Client: The target is an octopus globin: MPAKDEEDVDPATGLMVKEKAAIVESWKYVLPNQKVESIAFFEKLFTTYPQYIDYFPKFKGKQLAEMKEMGSFVLHAKSVFTALTAIVNNLDNADYLVKLLLKTGKDHKMRGVPKQAFRNLALVFMDFMEERLGSNFTPLAKSSWEKALAVVVDVCHKGMTDE
The starting binder is: MSEEFNEDLDDELYEFLFDLLDDLADAMNEEQAKALRSYDFSGMTPKEILDIMKKAFKNYKIPDPFAPFLEFKFDQAYALIEDLEEDEEED

Here is the predicted structure of the unmutated complex.
């Protein structure tokens, strides 16, 4: 019986084929303007959670308008979105994703970032995508990203606790 | 003002590259790691430094668990450098 269909579940991620496709399709609205979108995301993150500014010594004591004009702010924002793009492009490569995310968690533990920061970042990301994509962020895309980000957060947390 | 932006960007990019250097060296044996860490990068641009590190990465056959992670980091670094260079040269 041929059984490859859109509802087949990847046992490594828990994502159906159609869910992976929805994530990829939604990200296509971000890719053409990645620099602008990444800056907007970090503006939203620091507005929502201003305490996370303290993990960036160069930003401490600065107004958000000043941060947005700093090269280091722009570079950091872009680097996070290139990491998200790598996740989106490798949804079928669980071995790669797990290695990337375990390392991400370990690096942030070494900088003293709390585990809650990954969960809060995921919440801000979902609000950001809904705001920026509007009706293009379909119900399927929303639920698919929620599932994917839960996995991302769980693996990052594992990287923070494993040595 | 534009000068301050570029200096801050360059400083952060060098920090990114030094972090990548450590990740690469950590994947190598002790002798190769020492050689890489002692290499004189004085006076080099971020692109030149990245090219040297990429050549070392290609030549040293990094073990499979580490290779995909490093490949991503190199691709990320090249993309950031090229994007910034294009912004500066726009007519």
């Amino acid at each position: 019986m041929p059984a490859k269909d859109e509802e087949d579940v990847d046992p490594a991620t828990g994502l159906m084929v159609k869910e992976k496709a929805a994530i990829v399709e939604s990200w296509k609205y971000v890719l053409p303007n990645q620099k602008v979108e990444s800056i907007a995301f970090f503006e939203k993150l620091f507005t929502t959670y201003p305490q996370y500014i303290d993990y960036f010594p160069k930003f401490k004591g600065k107004q958000l308008a000043e941060m947005k004009e700093m090269g280091s702010f722009v570079l950091h924002a872009k680097s996070v979105f290139t990491a998200l793009t790598a996740i989106v492009n490798n949804l079928d490569n669980a071995d790669y994703l797990v290695k990337l995310l375990l390392k991400t968690g370990k690096d942030h533990k070494m900088r003293g970032v709390p585990k809650q920061a990954f969960r809060n970042l995921a919440l801000v990301f979902m609000d950001f995508m809904e705001e920026r994509l509007g009706s293009n962020f379909t119900p399927l895309a929303k639920s698919s990203w929620e599932k994917a980000l839960a996995v991302v957060v769980d693996v990052c947390h594992k990287g923070m606790t494993d040595e | 003002m534009s000068e301050e932006f570029n200096e801050d960007l360059d400083d952060e990019l060098y920090e990114f590259l030094f972090d990548l250097l450590d990740d690469l060296a950590d994947a190598m044996n002790e002798e190769q790691a020492k050689a890489l860490r002692s290499y004189d990068f004085s006076g080099m641009t971020p692109k030149e430094i990245l090219d040297i590190m990429k050549k070392a990465f290609k030549n040293y056959k990094i073990p499979d668990p580490f290779a995909p992670f490093l490949e991503f980091k190199f691709d990320q670094a090249y993309a950031l450098i090229e994007d910034l260079e294009e912004d500066e040269e726009e007519d």

Consultant: Every structure and effect here is a computed prediction, not a measurement.

Client: Is the p.Glu12Thr + p.Phe16Met mutant a stronger or weaker binder than the start?

Consultant: Far stronger, by prediction. The start has no reliable placement on the target. Now, on binder helix 1, Thr12 hydrogen-bonds to target Lys58 and rests against Ser72, Leu75 and His76, while the binder's Met16 meets that same leucine. A short polar residue and a flexible nonpolar one may fit better here, though neither can be credited alone. This becomes the parent sequence, on which further changes build.

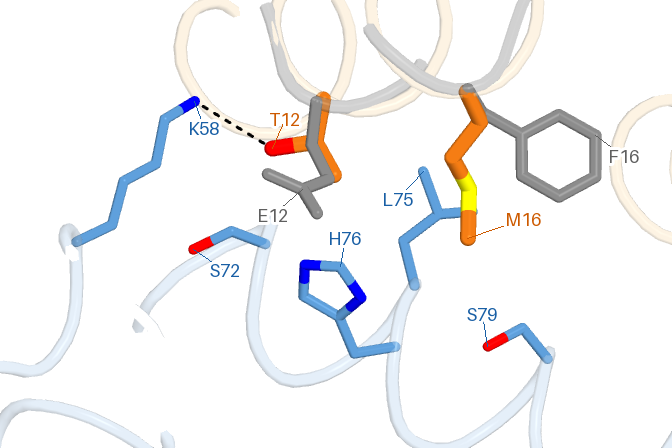
p.Glu12Thr + p.Phe16Met, old side chains gray and new orange, with target Lys58, Ser72, Leu75 and His76 in blue. These views use one predicted model apiece and draw its polar contacts as dashes; some don't hold up in repeat predictions, and the text doesn't count them.

Client: Would you keep or drop p.Leu9Ile + p.Phe72Glu?

Consultant: Drop it; predicted binding suffers badly. In the parent sequence, Leu9 touches target Gly71, and Phe72, on binder helix 4, covers target Ala83, Ala86, Tyr96 and Leu100. The mutant no longer docks convincingly. A charge on that nonpolar patch is probably costly, although Ile9 may contribute.

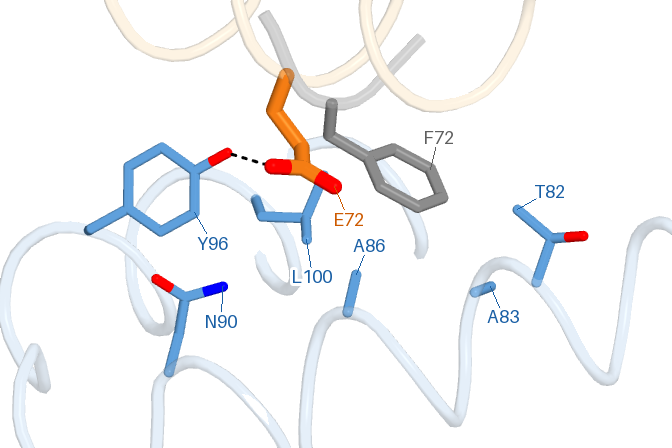
p.Phe72Glu with target Ala83, Ala86, Tyr96 and Leu100.

Client: Is p.Phe5Val an upgrade or a downgrade?

Consultant: A large predicted downgrade. The binder's Phe5 lies across target Glu69, Met70, Gly71 and Val74; with valine, no dependable complex emerges. Valine is presumably too short to span that surface.

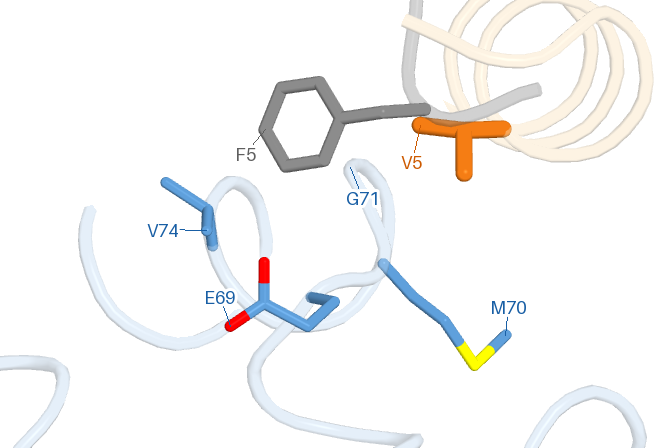
p.Phe5Val with target Glu69, Met70, Gly71 and Val74.

Client: Is p.Gln76Ser + p.Ala79Gln favourable or unfavourable?

Consultant: Unfavourable, as modelled. The binder's Gln76 hydrogen-bonds to the backbone of target Ser79 and leans on Thr82. Serine, apparently lacking the reach, only grazes Thr82, and binder Leu80 also loses target Ser79. Binder position 79 makes no consistent contact either way.

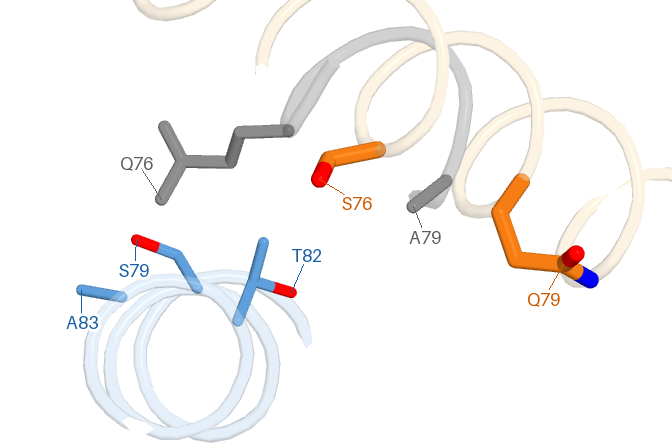
p.Gln76Ser + p.Ala79Gln with target Ser79, Thr82 and Ala83.

Client: Does p.Thr12Gln + p.Met16Thr bind more strongly or more weakly than the parent sequence?

Consultant: More weakly, the prediction says. Binder Gln12 retains target Ser72 and Leu75 but loses His76 and the Lys58 hydrogen bond, while binder Thr16 scarcely reaches Leu75. Either loss could matter.

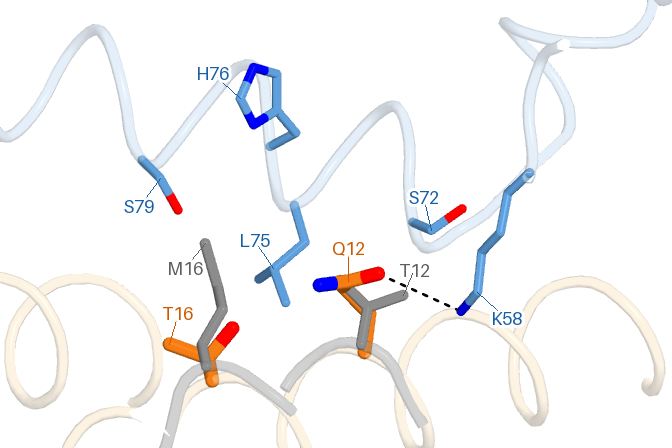
p.Thr12Gln + p.Met16Thr with target Lys58, Ser72, Leu75 and His76.

Client: Keep or drop p.Phe69Ser + p.Asp75Ala?

Consultant: Keep it; computed binding improves greatly. Binder position 69 gives up target Leu100 but stays against Lys103, and binder position 75 has no stable contact before or after. Elsewhere, the binder's Phe72 gains target Thr82, and its Lys73 forms a salt bridge with target Asp107, despite nearing the positive Lys103. Removing the ring may let helix 4 settle better, but removing the acid could also help. This is the new parent sequence.

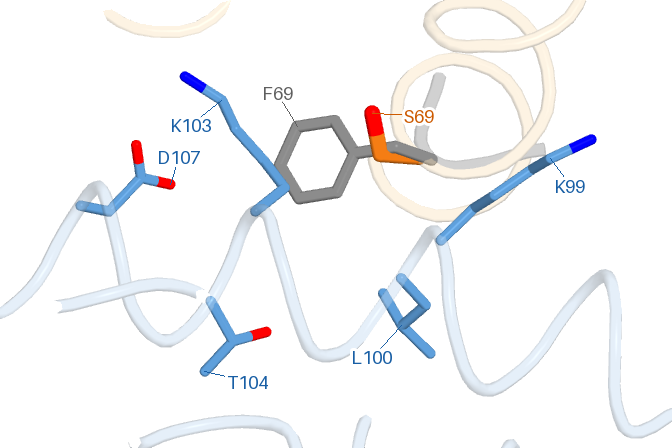
p.Phe69Ser with target Leu100, Lys103 and Asp107.

Client: Upgrade or downgrade for p.Phe72Ile + p.Leu80Arg?

Consultant: A steep downgrade in predicted binding. Binder Phe72 sits on target Thr82, Ala83, Ala86 and Leu100, and binder Leu80 on target Leu75, Lys78 and Ser79; the mutant cannot be placed reliably. Isoleucine may underfill the first patch, and arginine may repel Lys78.

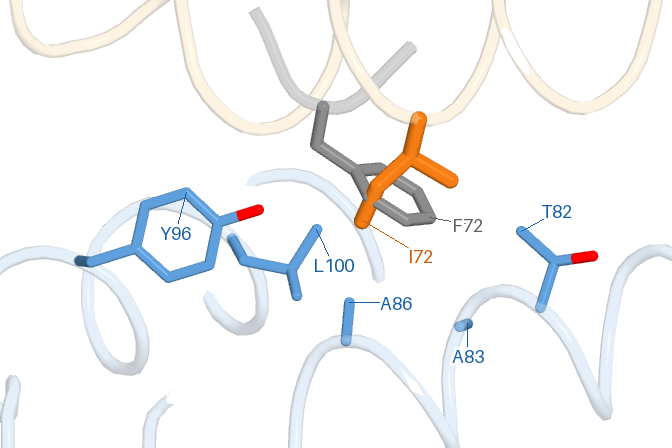
p.Phe72Ile with target Thr82, Ala83, Ala86 and Leu100.

Client: Is p.Leu24Asp favourable or unfavourable?

Consultant: It is predicted to be highly unfavourable. Binder Leu24 has no lasting target contact, yet the mutant's docking becomes uncertain. The contacts don't explain this; perhaps aspartate disrupts the binder's own fold.

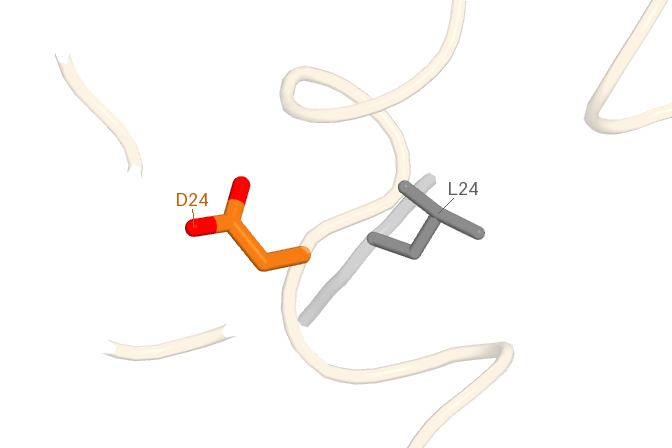
p.Leu24Asp, with no target residue near enough to draw.

Client: Stronger or weaker with p.Asp11Val + p.Pro68Leu?

Consultant: Much weaker, as computed. Binder position 11 still skims target Lys58, and position 68 still meets target Tyr96 and Lys99. The losses lie elsewhere: binder Asp8's backbone hydrogen bond to target Lys58, binder Thr12's contact with target His76, and binder Asp64's salt bridge to target Lys99. Binder Glu15 gains a bridge to Lys58. The interface seems to shift, and either change could be responsible.

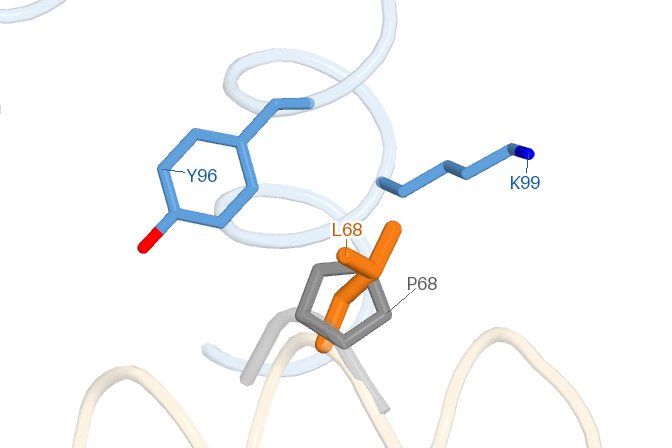
p.Pro68Leu with target Tyr96 and Lys99.

Client: Would you keep or drop p.Asp23Ser?

Consultant: Drop it; expected binding suffers. Binder Asp23 forms a salt bridge with target Lys103, whereas serine holds no regular contact. That attraction apparently outweighs sitting near the target's negative Asp107.

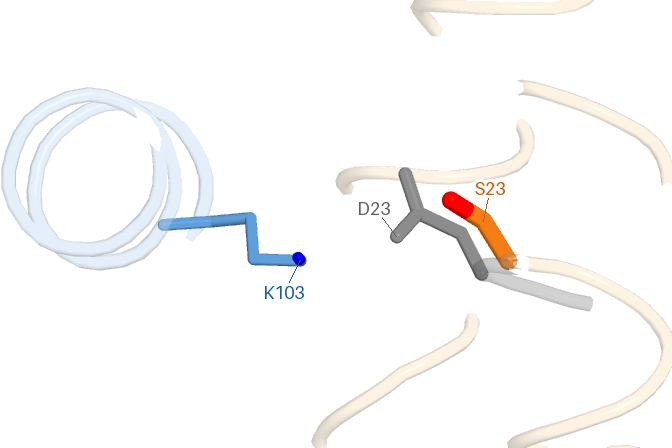
p.Asp23Ser with target Lys103.

Client: Is p.Phe66Tyr an upgrade or a downgrade?

Consultant: Neither; it is modelled as a sideways move. Neither ring consistently engages the target, so the added hydroxyl probably has little to do. The parent sequence keeps Phe66.

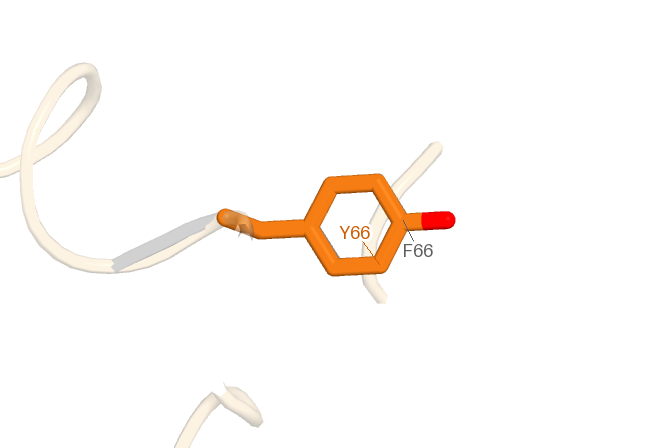
p.Phe66Tyr, with no target residue near enough to draw.

Client: Favourable or unfavourable for p.Lys73Trp + p.Gln76Thr?

Consultant: Unfavourable, by prediction. Binder Trp73 loses the bridge to target Asp107 and merely brushes Ala83 and Leu100. Binder Thr76 touches target Thr82 and Ala83 but lacks the hydrogen bond to Ser79. Other contacts shift both ways, and the added packing seems a poor exchange for the polar links.

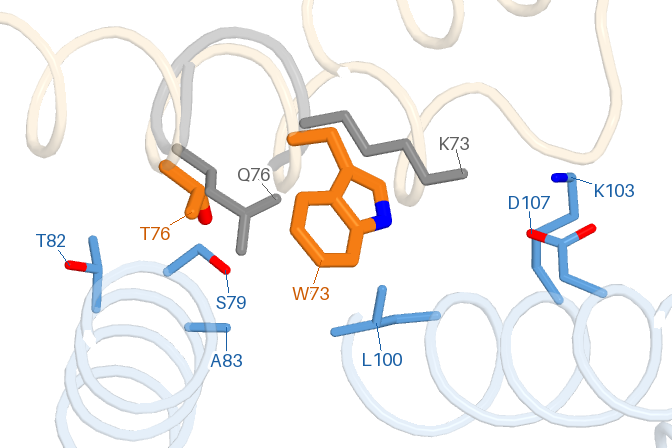
p.Lys73Trp + p.Gln76Thr with target Ser79, Thr82, Ala83, Leu100 and Asp107.

Client: Is the p.Met16Gly + p.Asp64Glu mutant stronger or weaker?

Consultant: It is expected to be weaker. Binder Gly16 loses target Leu75, and binder Glu64 keeps only a glancing contact in place of the salt bridge to target Lys99. Gains elsewhere, including binder Leu9 reaching Leu75, apparently don't compensate. Glycine may also loosen helix 1.

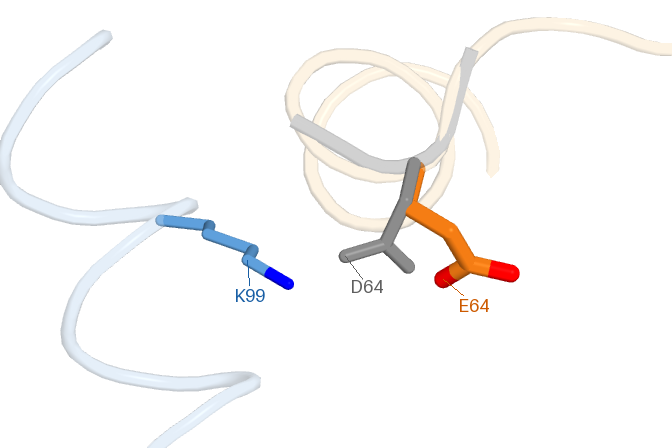
p.Asp64Glu with target Lys99.

Client: Keep or drop p.Phe5Leu + p.Asp23Ser?

Consultant: Drop it; modelled binding falls sharply. Binder Leu5 retains only target Met70, and binder Ser23 again lacks the bridge to target Lys103. Binder Asp87 also loses its bridge to target Lys35. Since p.Asp23Ser alone costs less, losing the ring probably adds to the damage.

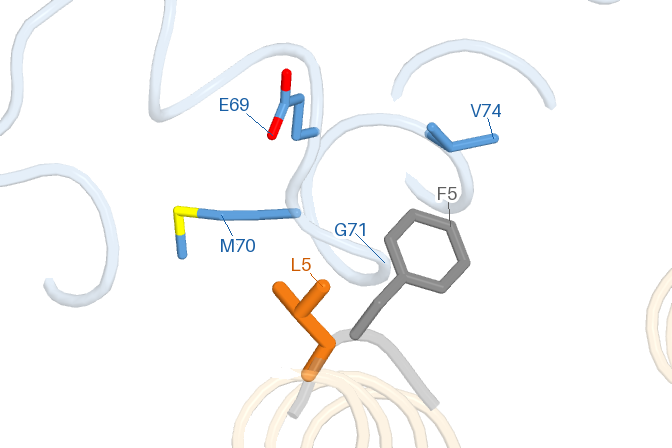
p.Phe5Leu with target Glu69, Met70, Gly71 and Val74.

Client: Upgrade or downgrade for p.Phe5Leu + p.Asp8Leu?

Consultant: A large computed downgrade. Binder Asp8 makes a salt bridge and a backbone hydrogen bond with target Lys58, plus hydrogen bonds to Gly71 and Ser72. Leucine trades this network for contact with target Met70, while binder Leu5 hardly meets target Gly71. Both changes plausibly hurt.

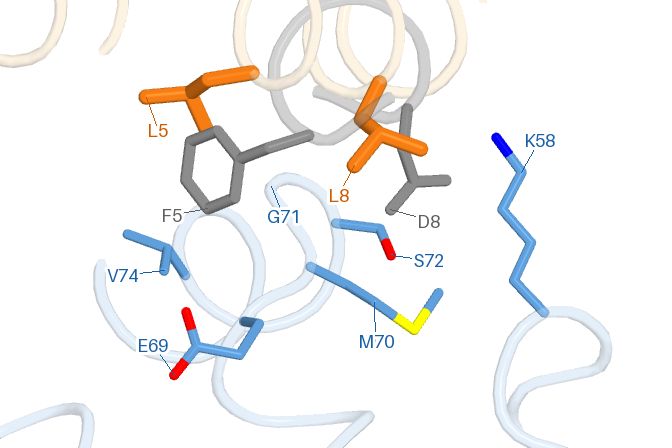
p.Phe5Leu + p.Asp8Leu with target Lys58, Met70, Gly71 and Ser72.

Client: Is p.Leu9Asn + p.Phe72Leu favourable or unfavourable?

Consultant: Very unfavourable, as predicted. Binder position 9 moves from target Gly71 to Leu75, and binder Leu72 misses target Ala86. Despite gains on helix 4, the binder's Phe5 loses target Glu69 and Val74, and its Thr12 loses target His76. Helix 1 may be displaced, though the two changes cannot be separated.

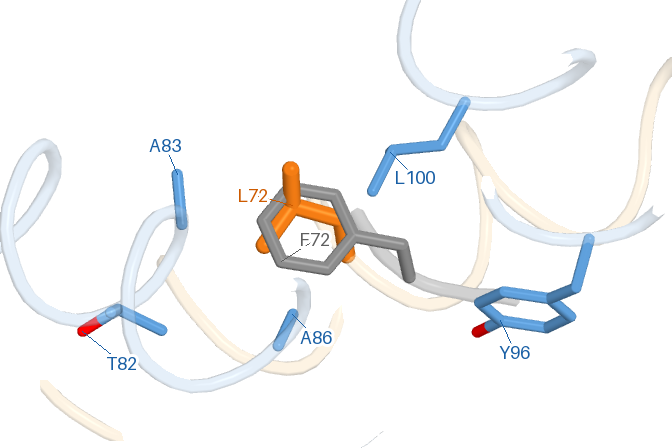
p.Phe72Leu with target Thr82, Ala83, Ala86 and Leu100.

Client: Stronger or weaker with p.Pro65Glu?

Consultant: Stronger in the prediction, so it is carried forward. Both residues only skirt target Lys99. Binder Gln76 gains a hydrogen bond to target Thr82, while binder Asp64 loses its bridge to Lys99. That trade doesn't clearly explain the gain; replacing rigid proline may let helix 4 adjust.

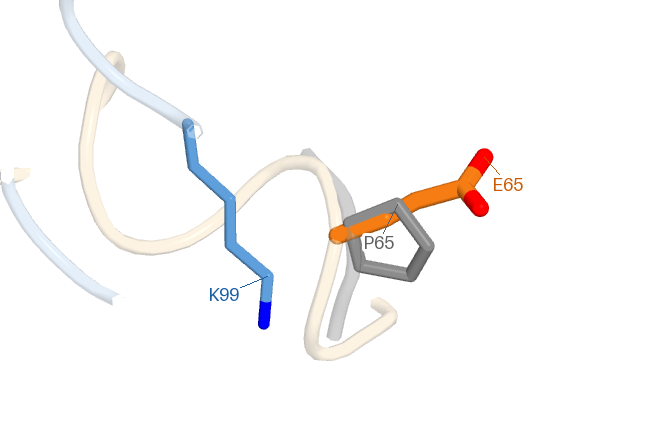
p.Pro65Glu with target Lys99.

Client: Which design is best overall?

Consultant: The one with p.Glu12Thr + p.Phe16Met + p.Pro65Glu + p.Phe69Ser + p.Asp75Ala. Its interface is modelled with confidence, and it is predicted to bind far better than the start: MSEEFNEDLDDTLYEMLFDLLDDLADAMNEEQAKALRSYDFSGMTPKEILDIMKKAFKNYKIPDEFAPSLEFKFAQAYALIEDLEEDEEED

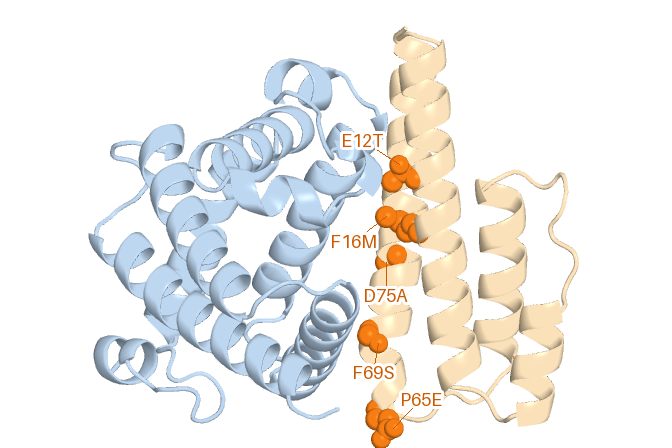
The final complex, target pale blue and binder pale orange, with side chains that differ from the start as orange spheres.

Client: What does this target want from a binder?

Consultant: The predictions favour two aromatic anchors flanked by polar links. On binder helix 1, that means Phe5 over target Glu69, Met70, Gly71 and Val74, with acidic Asp8 and compact Thr12 bonding to target Lys58. A nonpolar side chain such as methionine appears to suit binder position 16, and an acid at 23 pairs with target Lys103.

On binder helix 4, they favour Phe72 on the patch around target Ala83 and Leu100, positive Lys73 opposite target Asp107, and long, polar Gln76 reaching target Ser79 and Thr82. The binder's nonpolar Leu80 lies on target Leu75, and its Asp87 pairs with target Lys35 and Lys78. Glutamate is preferred to proline at binder position 65, as are small residues at 69 and 75 together.

They argue against shrinking either anchor, putting an acid at binder position 24 or 72, or stripping the polar links at 8, 12, 23, 73 and 76. The evidence is cleanest at 5, 23, 24 and 65, where single changes isolate the effect.